# Nanobody variants against a polymerase nucleotidyl transferase domain-containing protein

The target is a polymerase nucleotidyl transferase domain-containing protein.

Target sequence: MKEINNIIKEFKVEVRELYGTRLKNIILYGSYARGEATDDSDIDMAVVLEGDISPGREIDRMIDIITKMNLKHNILISIYPVSEIDYLTLKSPLLMNVRKEGVPT

Starting nanobody, numbered sequentially along its chain: QVQLVESGGGLVQAGGSLRLSCAASGRTSSIYNMGWFRRAPGKEREFVATINWRDGKTFYTDSVKGRFTISRDHAKNTVSLQMNSLRPEDTAVYYCAAAMVTEGGGFTLTYRYWGQGTRVTVSA

All structures and outcomes here are computed rather than measured, and real binding may differ.

## 1. Position 108

This variant has aspartate in place of Thr108, a CDR3 residue resting against target Tyr80. The substitution is computed to be strongly unfavorable, and the starting design remains the template. No reliable complex is predicted, but a charge on so short a side chain may be hard to accommodate beside the ring.

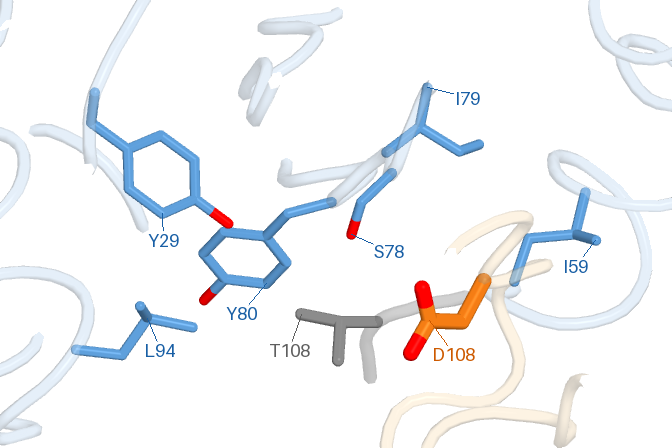
Aspartate (orange) in place of Thr108 (gray), overlaid on the template's pose near target Tyr29 and Tyr80 (blue). Only one of the repeated predictions is pictured each time, with dashes for its possible hydrogen bonds; some don't hold up in repeat predictions, and the text doesn't count them.

## 2. Positions 105 and 111

CDR3 takes glutamate in place of Gly105, whose backbone hydrogen-bonds to target Ser92, and proline in place of Tyr111, which contacts target Leu76. The pair is computed to be strongly unfavorable. The binding mode becomes uncertain; proline may distort the loop as well as removing an aromatic contact.

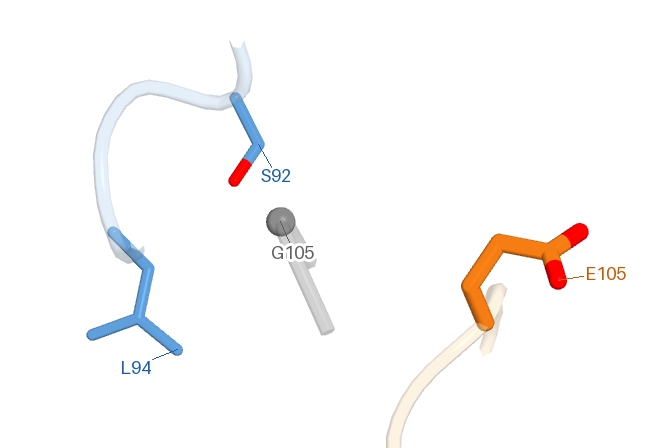
Glutamate in place of Gly105, overlaid on the template's pose near target Ser92 and Leu94.

## 3. Position 52

CDR2 receives arginine in place of Asn52, which only grazes target Ile63. This change is computed to be favorable, and the variant becomes the template. Arg52 forms a salt bridge with target Asp64, suggesting that a long, positive side chain suits this acidic stretch of helix.

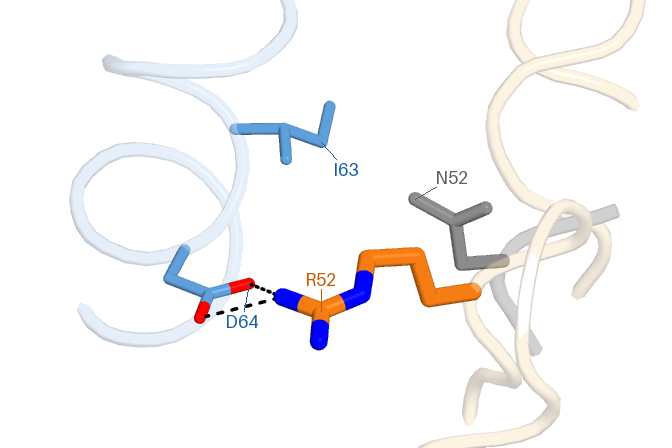
Arginine in place of Asn52, with target Ile63 and Asp64.

## 4. Position 111

Phenylalanine stands in place of Tyr111, which lies against target Leu76. The result is computed to be unfavorable. Phe111 keeps that contact, so the hydroxyl appears to contribute something the contacts do not reveal.

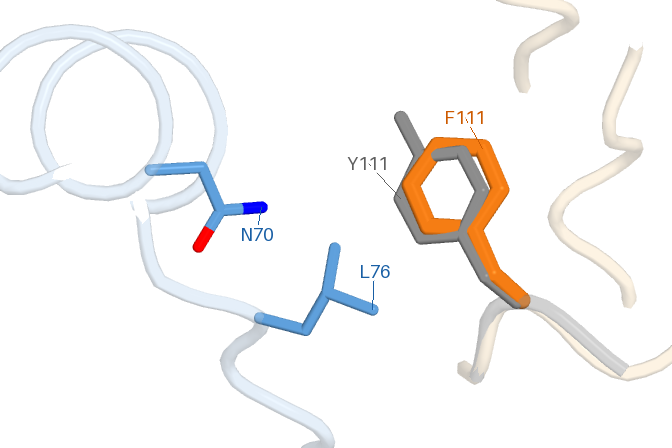
Phenylalanine in place of Tyr111, with target Asn70 and Leu76.

## 5. Positions 52 and 105

Asparagine returns in place of Arg52, the partner of target Asp64, alongside glutamate in place of Gly105, which now only brushes target Tyr80, Ser92 and Leu94. Together they are computed to be about neutral, and the template stands.

The salt bridge from position 52 disappears, while Glu105 packs against target Leu94 and may offset the loss. This tolerance of glutamate points to proline as the likelier problem in variant 2.

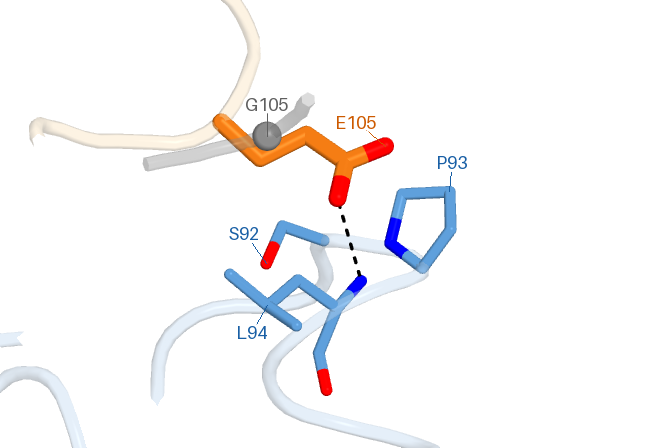
Glutamate in place of Gly105, with target Ser92, Pro93 and Leu94.

## 6. Position 52

This variant has tyrosine in place of Arg52, which pairs with target Asp64. The substitution is computed to be unfavorable. Tyr52 packs against target Ile63 and hydrogen-bonds to its backbone and to target Asp64 and Thr67. These neutral contacts apparently do not make up for the charge pair.

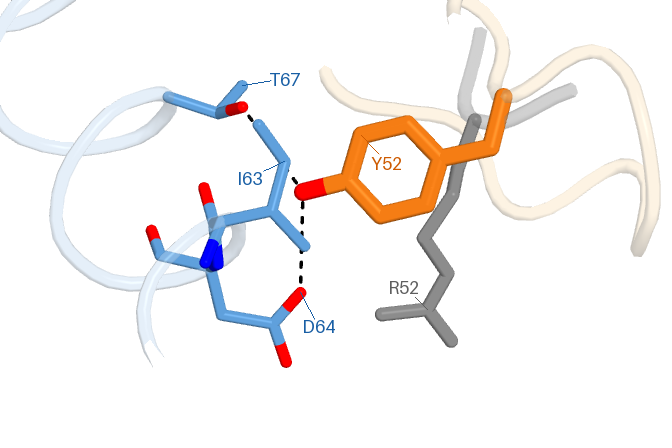
Tyrosine in place of Arg52, with target Ile63, Asp64 and Thr67.

## 7. Position 111

Valine goes in place of Tyr111, the packing partner of target Leu76. The effect is computed to be strongly unfavorable. Val111 makes no consistent target contact, probably because it is too short to span the gap that a ring fills.

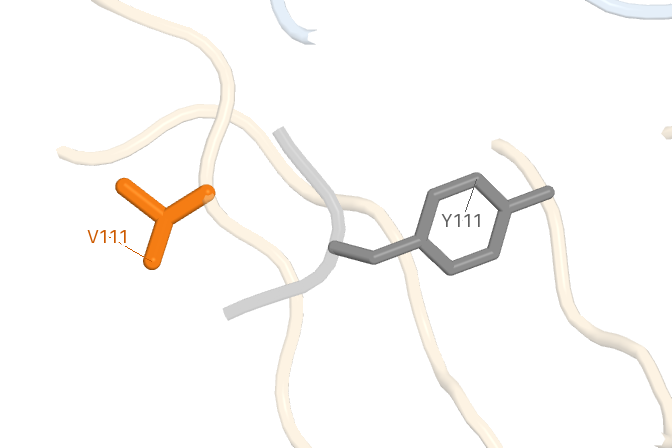
Valine in place of Tyr111, with the template overlaid on the variant's pose.

## 8. Positions 59 and 108

The binder carries leucine in place of Phe59, which covers target Thr67, Lys68 and Leu71, and serine in place of Thr108, next to target Tyr80. This combination is computed to be strongly unfavorable.

Leu59 retains target Thr67 and Leu71 but loses Lys68, while Ser108 still meets Tyr80. Reduced coverage of the helix is a plausible cause, though neither substitution is tested alone.

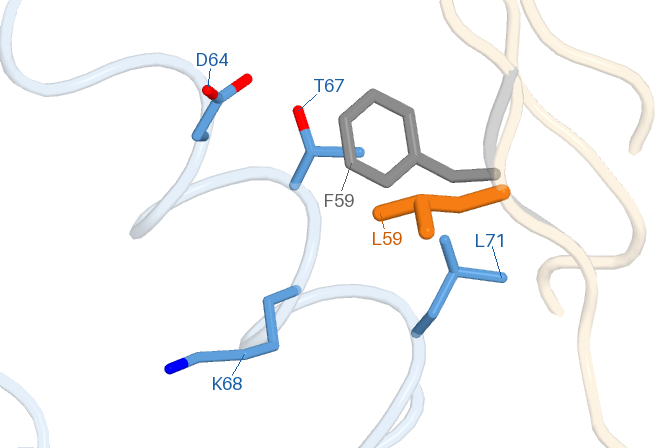
Leucine in place of Phe59, with target Thr67, Lys68 and Leu71.

## 9. Position 108

Glutamate sits in place of Thr108, which touches target Tyr80. The change is computed to be roughly neutral and is not kept. Glu108 preserves that packing and hydrogen-bonds to target Tyr29, but approaches the like charge of target Asp44. These effects may cancel, and greater reach may explain why glutamate is tolerated where aspartate is not.

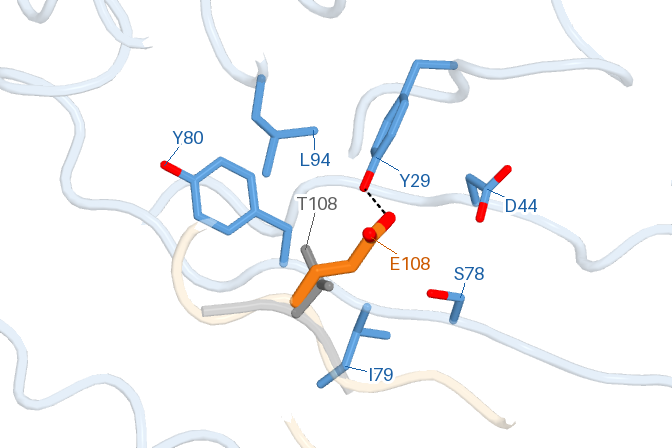
Glutamate in place of Thr108, with target Tyr29, Asp44 and Tyr80.

## 10. Positions 32 and 54

CDR1 has phenylalanine in place of Tyr32, which contacts target Ile59, and CDR2 has glycine in place of Arg54, which forms a salt bridge with target Asp60. The variant is computed to be strongly unfavorable and cannot be placed reliably on the target. The missing charge, the missing hydroxyl or a looser CDR2 could each contribute.

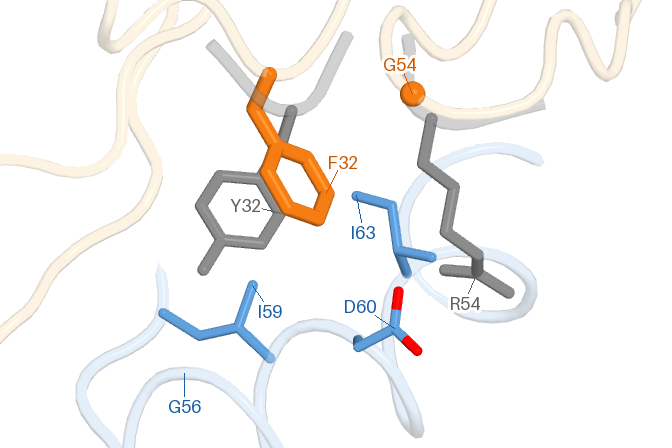
Phenylalanine in place of Tyr32 and glycine in place of Arg54, with target Ile59, Asp60 and Ile63.

## 11. Positions 105 and 109

Serine in place of Gly105 accompanies asparagine in place of Leu109. The glycine skims target Tyr80, Ser92 and Leu94; the leucine packs against target Ile59 and Ile63 while its backbone hydrogen-bonds to target Ser78 and Ile79. The outcome is computed to be unfavorable.

Ser105 packs against target Ser92 and Leu94 and hydrogen-bonds to the latter's backbone. Asn109 keeps the backbone bonds but loses target Ile63. A polar amide on this hydrophobic patch may cost more than the serine adds.

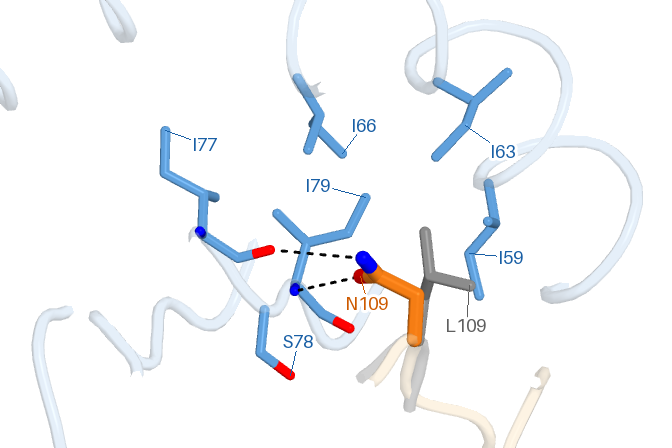
Asparagine in place of Leu109, with target Ile59, Ile63, Ser78 and Ile79.

## 12. Positions 101 and 110

CDR3 receives methionine in place of Val101, which scarcely reaches target Ile59, and serine in place of Thr110, which hydrogen-bonds to target Asp42. The pair is computed to be favorable, and both enter the template.

Met101 packs against target Pro55 and Ile59, whereas Ser110 makes only marginal contacts. The longer hydrophobic side chain is the likelier source of the gain, although its effect is not isolated.

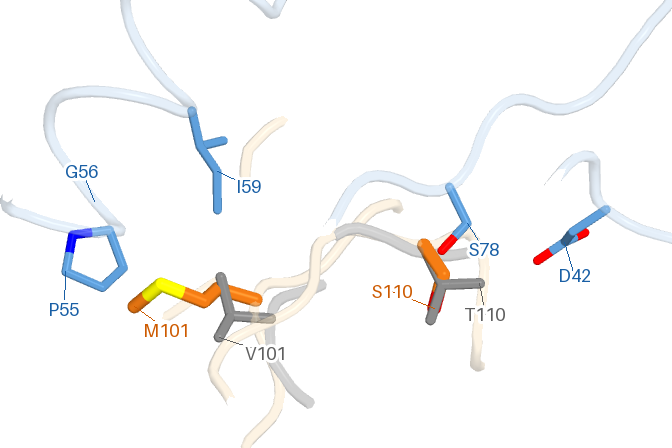
Methionine in place of Val101 and serine in place of Thr110, with target Asp42, Pro55, Ile59 and Ser78.

## 13. Positions 58 and 99

This variant has proline in place of Thr58 and leucine in place of Ala99; neither original residue consistently touches the target. It is computed to be favorable and becomes the template.

Pro58 makes no lasting contact either, and Leu99 just grazes target Ile63. The contacts do not explain the gain, which might arise from firmer loops within the binder.

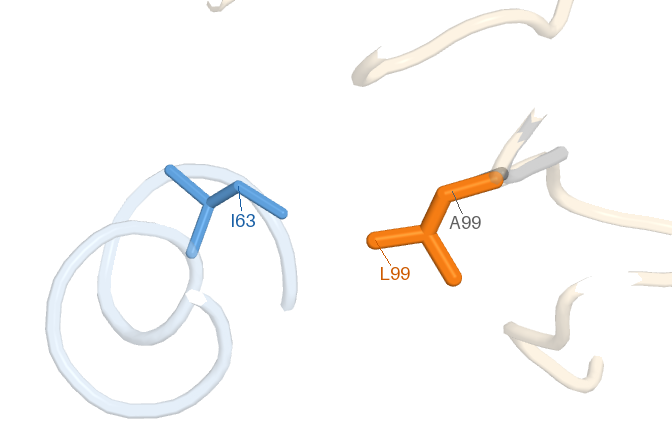
Leucine in place of Ala99, with target Ile63.

## 14. Positions 33 and 108

Valine goes in place of Asn33, which touches target Ile63 and hydrogen-bonds to target Thr67, and leucine in place of Thr108, beside target Tyr80. Jointly they are computed to be unfavorable. Both keep their packing partners, but valine cannot make the hydrogen bond. That loss may contribute, as may lost contacts elsewhere, including binder Met101 with target Pro55.

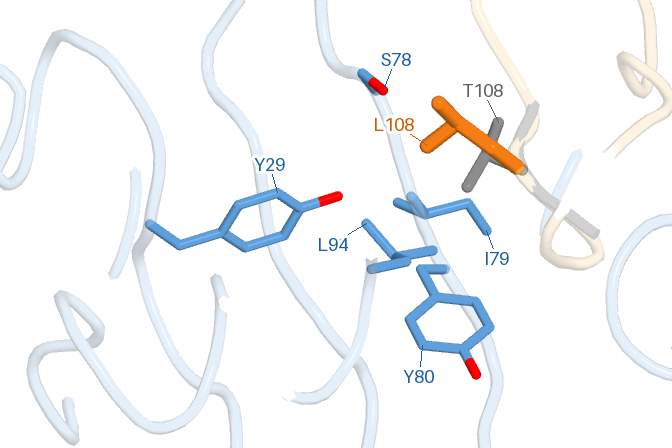
Leucine in place of Thr108, with target Tyr29, Tyr80 and Leu94.

## 15. Positions 52 and 59

CDR2 carries lysine in place of Arg52, paired with target Asp64, and tyrosine in place of Phe59, which lies over target Thr67, Lys68 and Leu71. The exchange is computed to be about neutral, leaving the template unchanged. Both new residues reproduce the old contacts, although binder Lys57 loses its salt bridge to target Asp64. Positive charge and an aromatic ring seem to matter more here than the exact residues.

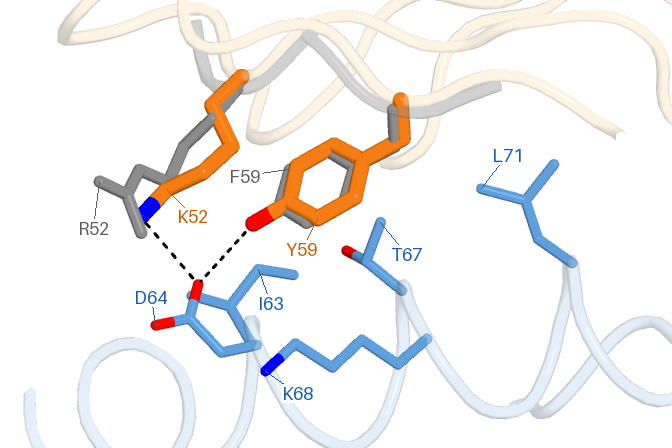
Lysine in place of Arg52 and tyrosine in place of Phe59, with target Asp64, Thr67, Lys68 and Leu71.

## 16. Positions 53 and 101

Leucine stands in place of Trp53, which has no stable target contact, and valine in place of Met101, which spans target Pro55 and Ile59. This pair is computed to be unfavorable. Leu53 also stays off the target, and Val101 retains only a faint contact with target Ile59. This fits a need for reach at position 101, though Trp53 may also support the binder's own structure.

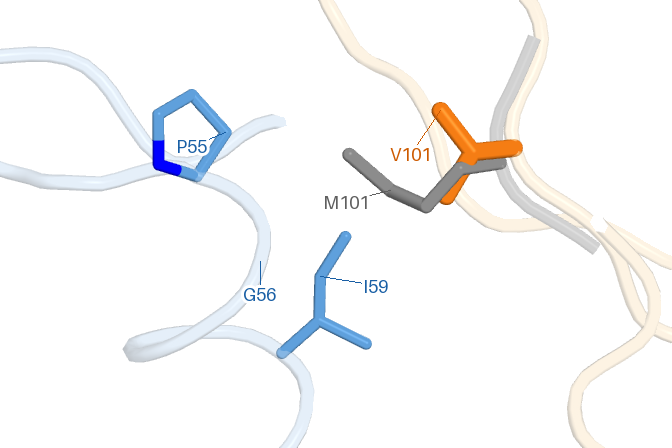
Valine in place of Met101, with target Pro55, Gly56 and Ile59.

## Best design and target preferences

Variant 13 ranks highest and is computed to be far more favorable than the start. It carries Arg52, Pro58, Leu99, Met101 and Ser110, and its interface is predicted with confidence.

Final sequence: QVQLVESGGGLVQAGGSLRLSCAASGRTSSIYNMGWFRRAPGKEREFVATIRWRDGKPFYTDSVKGRFTISRDHAKNTVSLQMNSLRPEDTAVYYCAALMMTEGGGFTLSYRYWGQGTRVTVSA

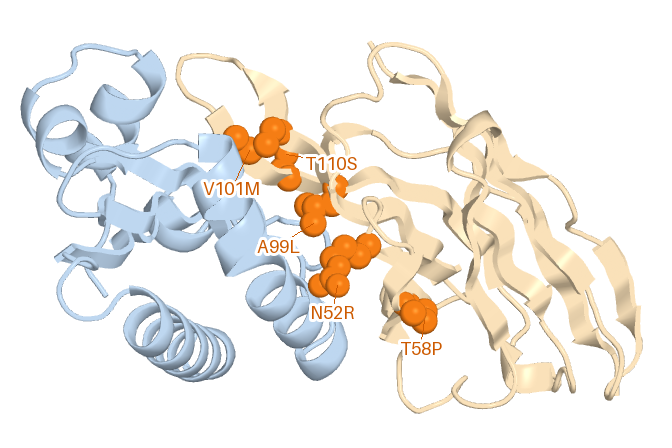
The final complex, with the target pale blue, the binder pale orange and the substituted side chains as orange spheres.

The predictions favor positive binder residues facing the target's acidic helix: arginine or lysine at 52 for target Asp64, and Arg54 for target Asp60. They also favor an aromatic ring at 59 over target Thr67, Lys68 and Leu71, and tyrosine at 111 against target Leu76, which framework Phe37 and Trp114 also contact. Around target Pro55 and Ile59, the preferred designs present hydrophobic Met101 and Leu109, with the latter's backbone paired to the target strand at Ile79. They also retain Asn33 for its hydrogen bond to target Thr67.

The predictions disfavor aspartate at 108, tyrosine at 52, and phenylalanine or especially valine at 111. Paired substitutions argue, less directly, against proline at 111, a polar residue at 109, smaller side chains at 59 and 101, and removal of the charge at 54.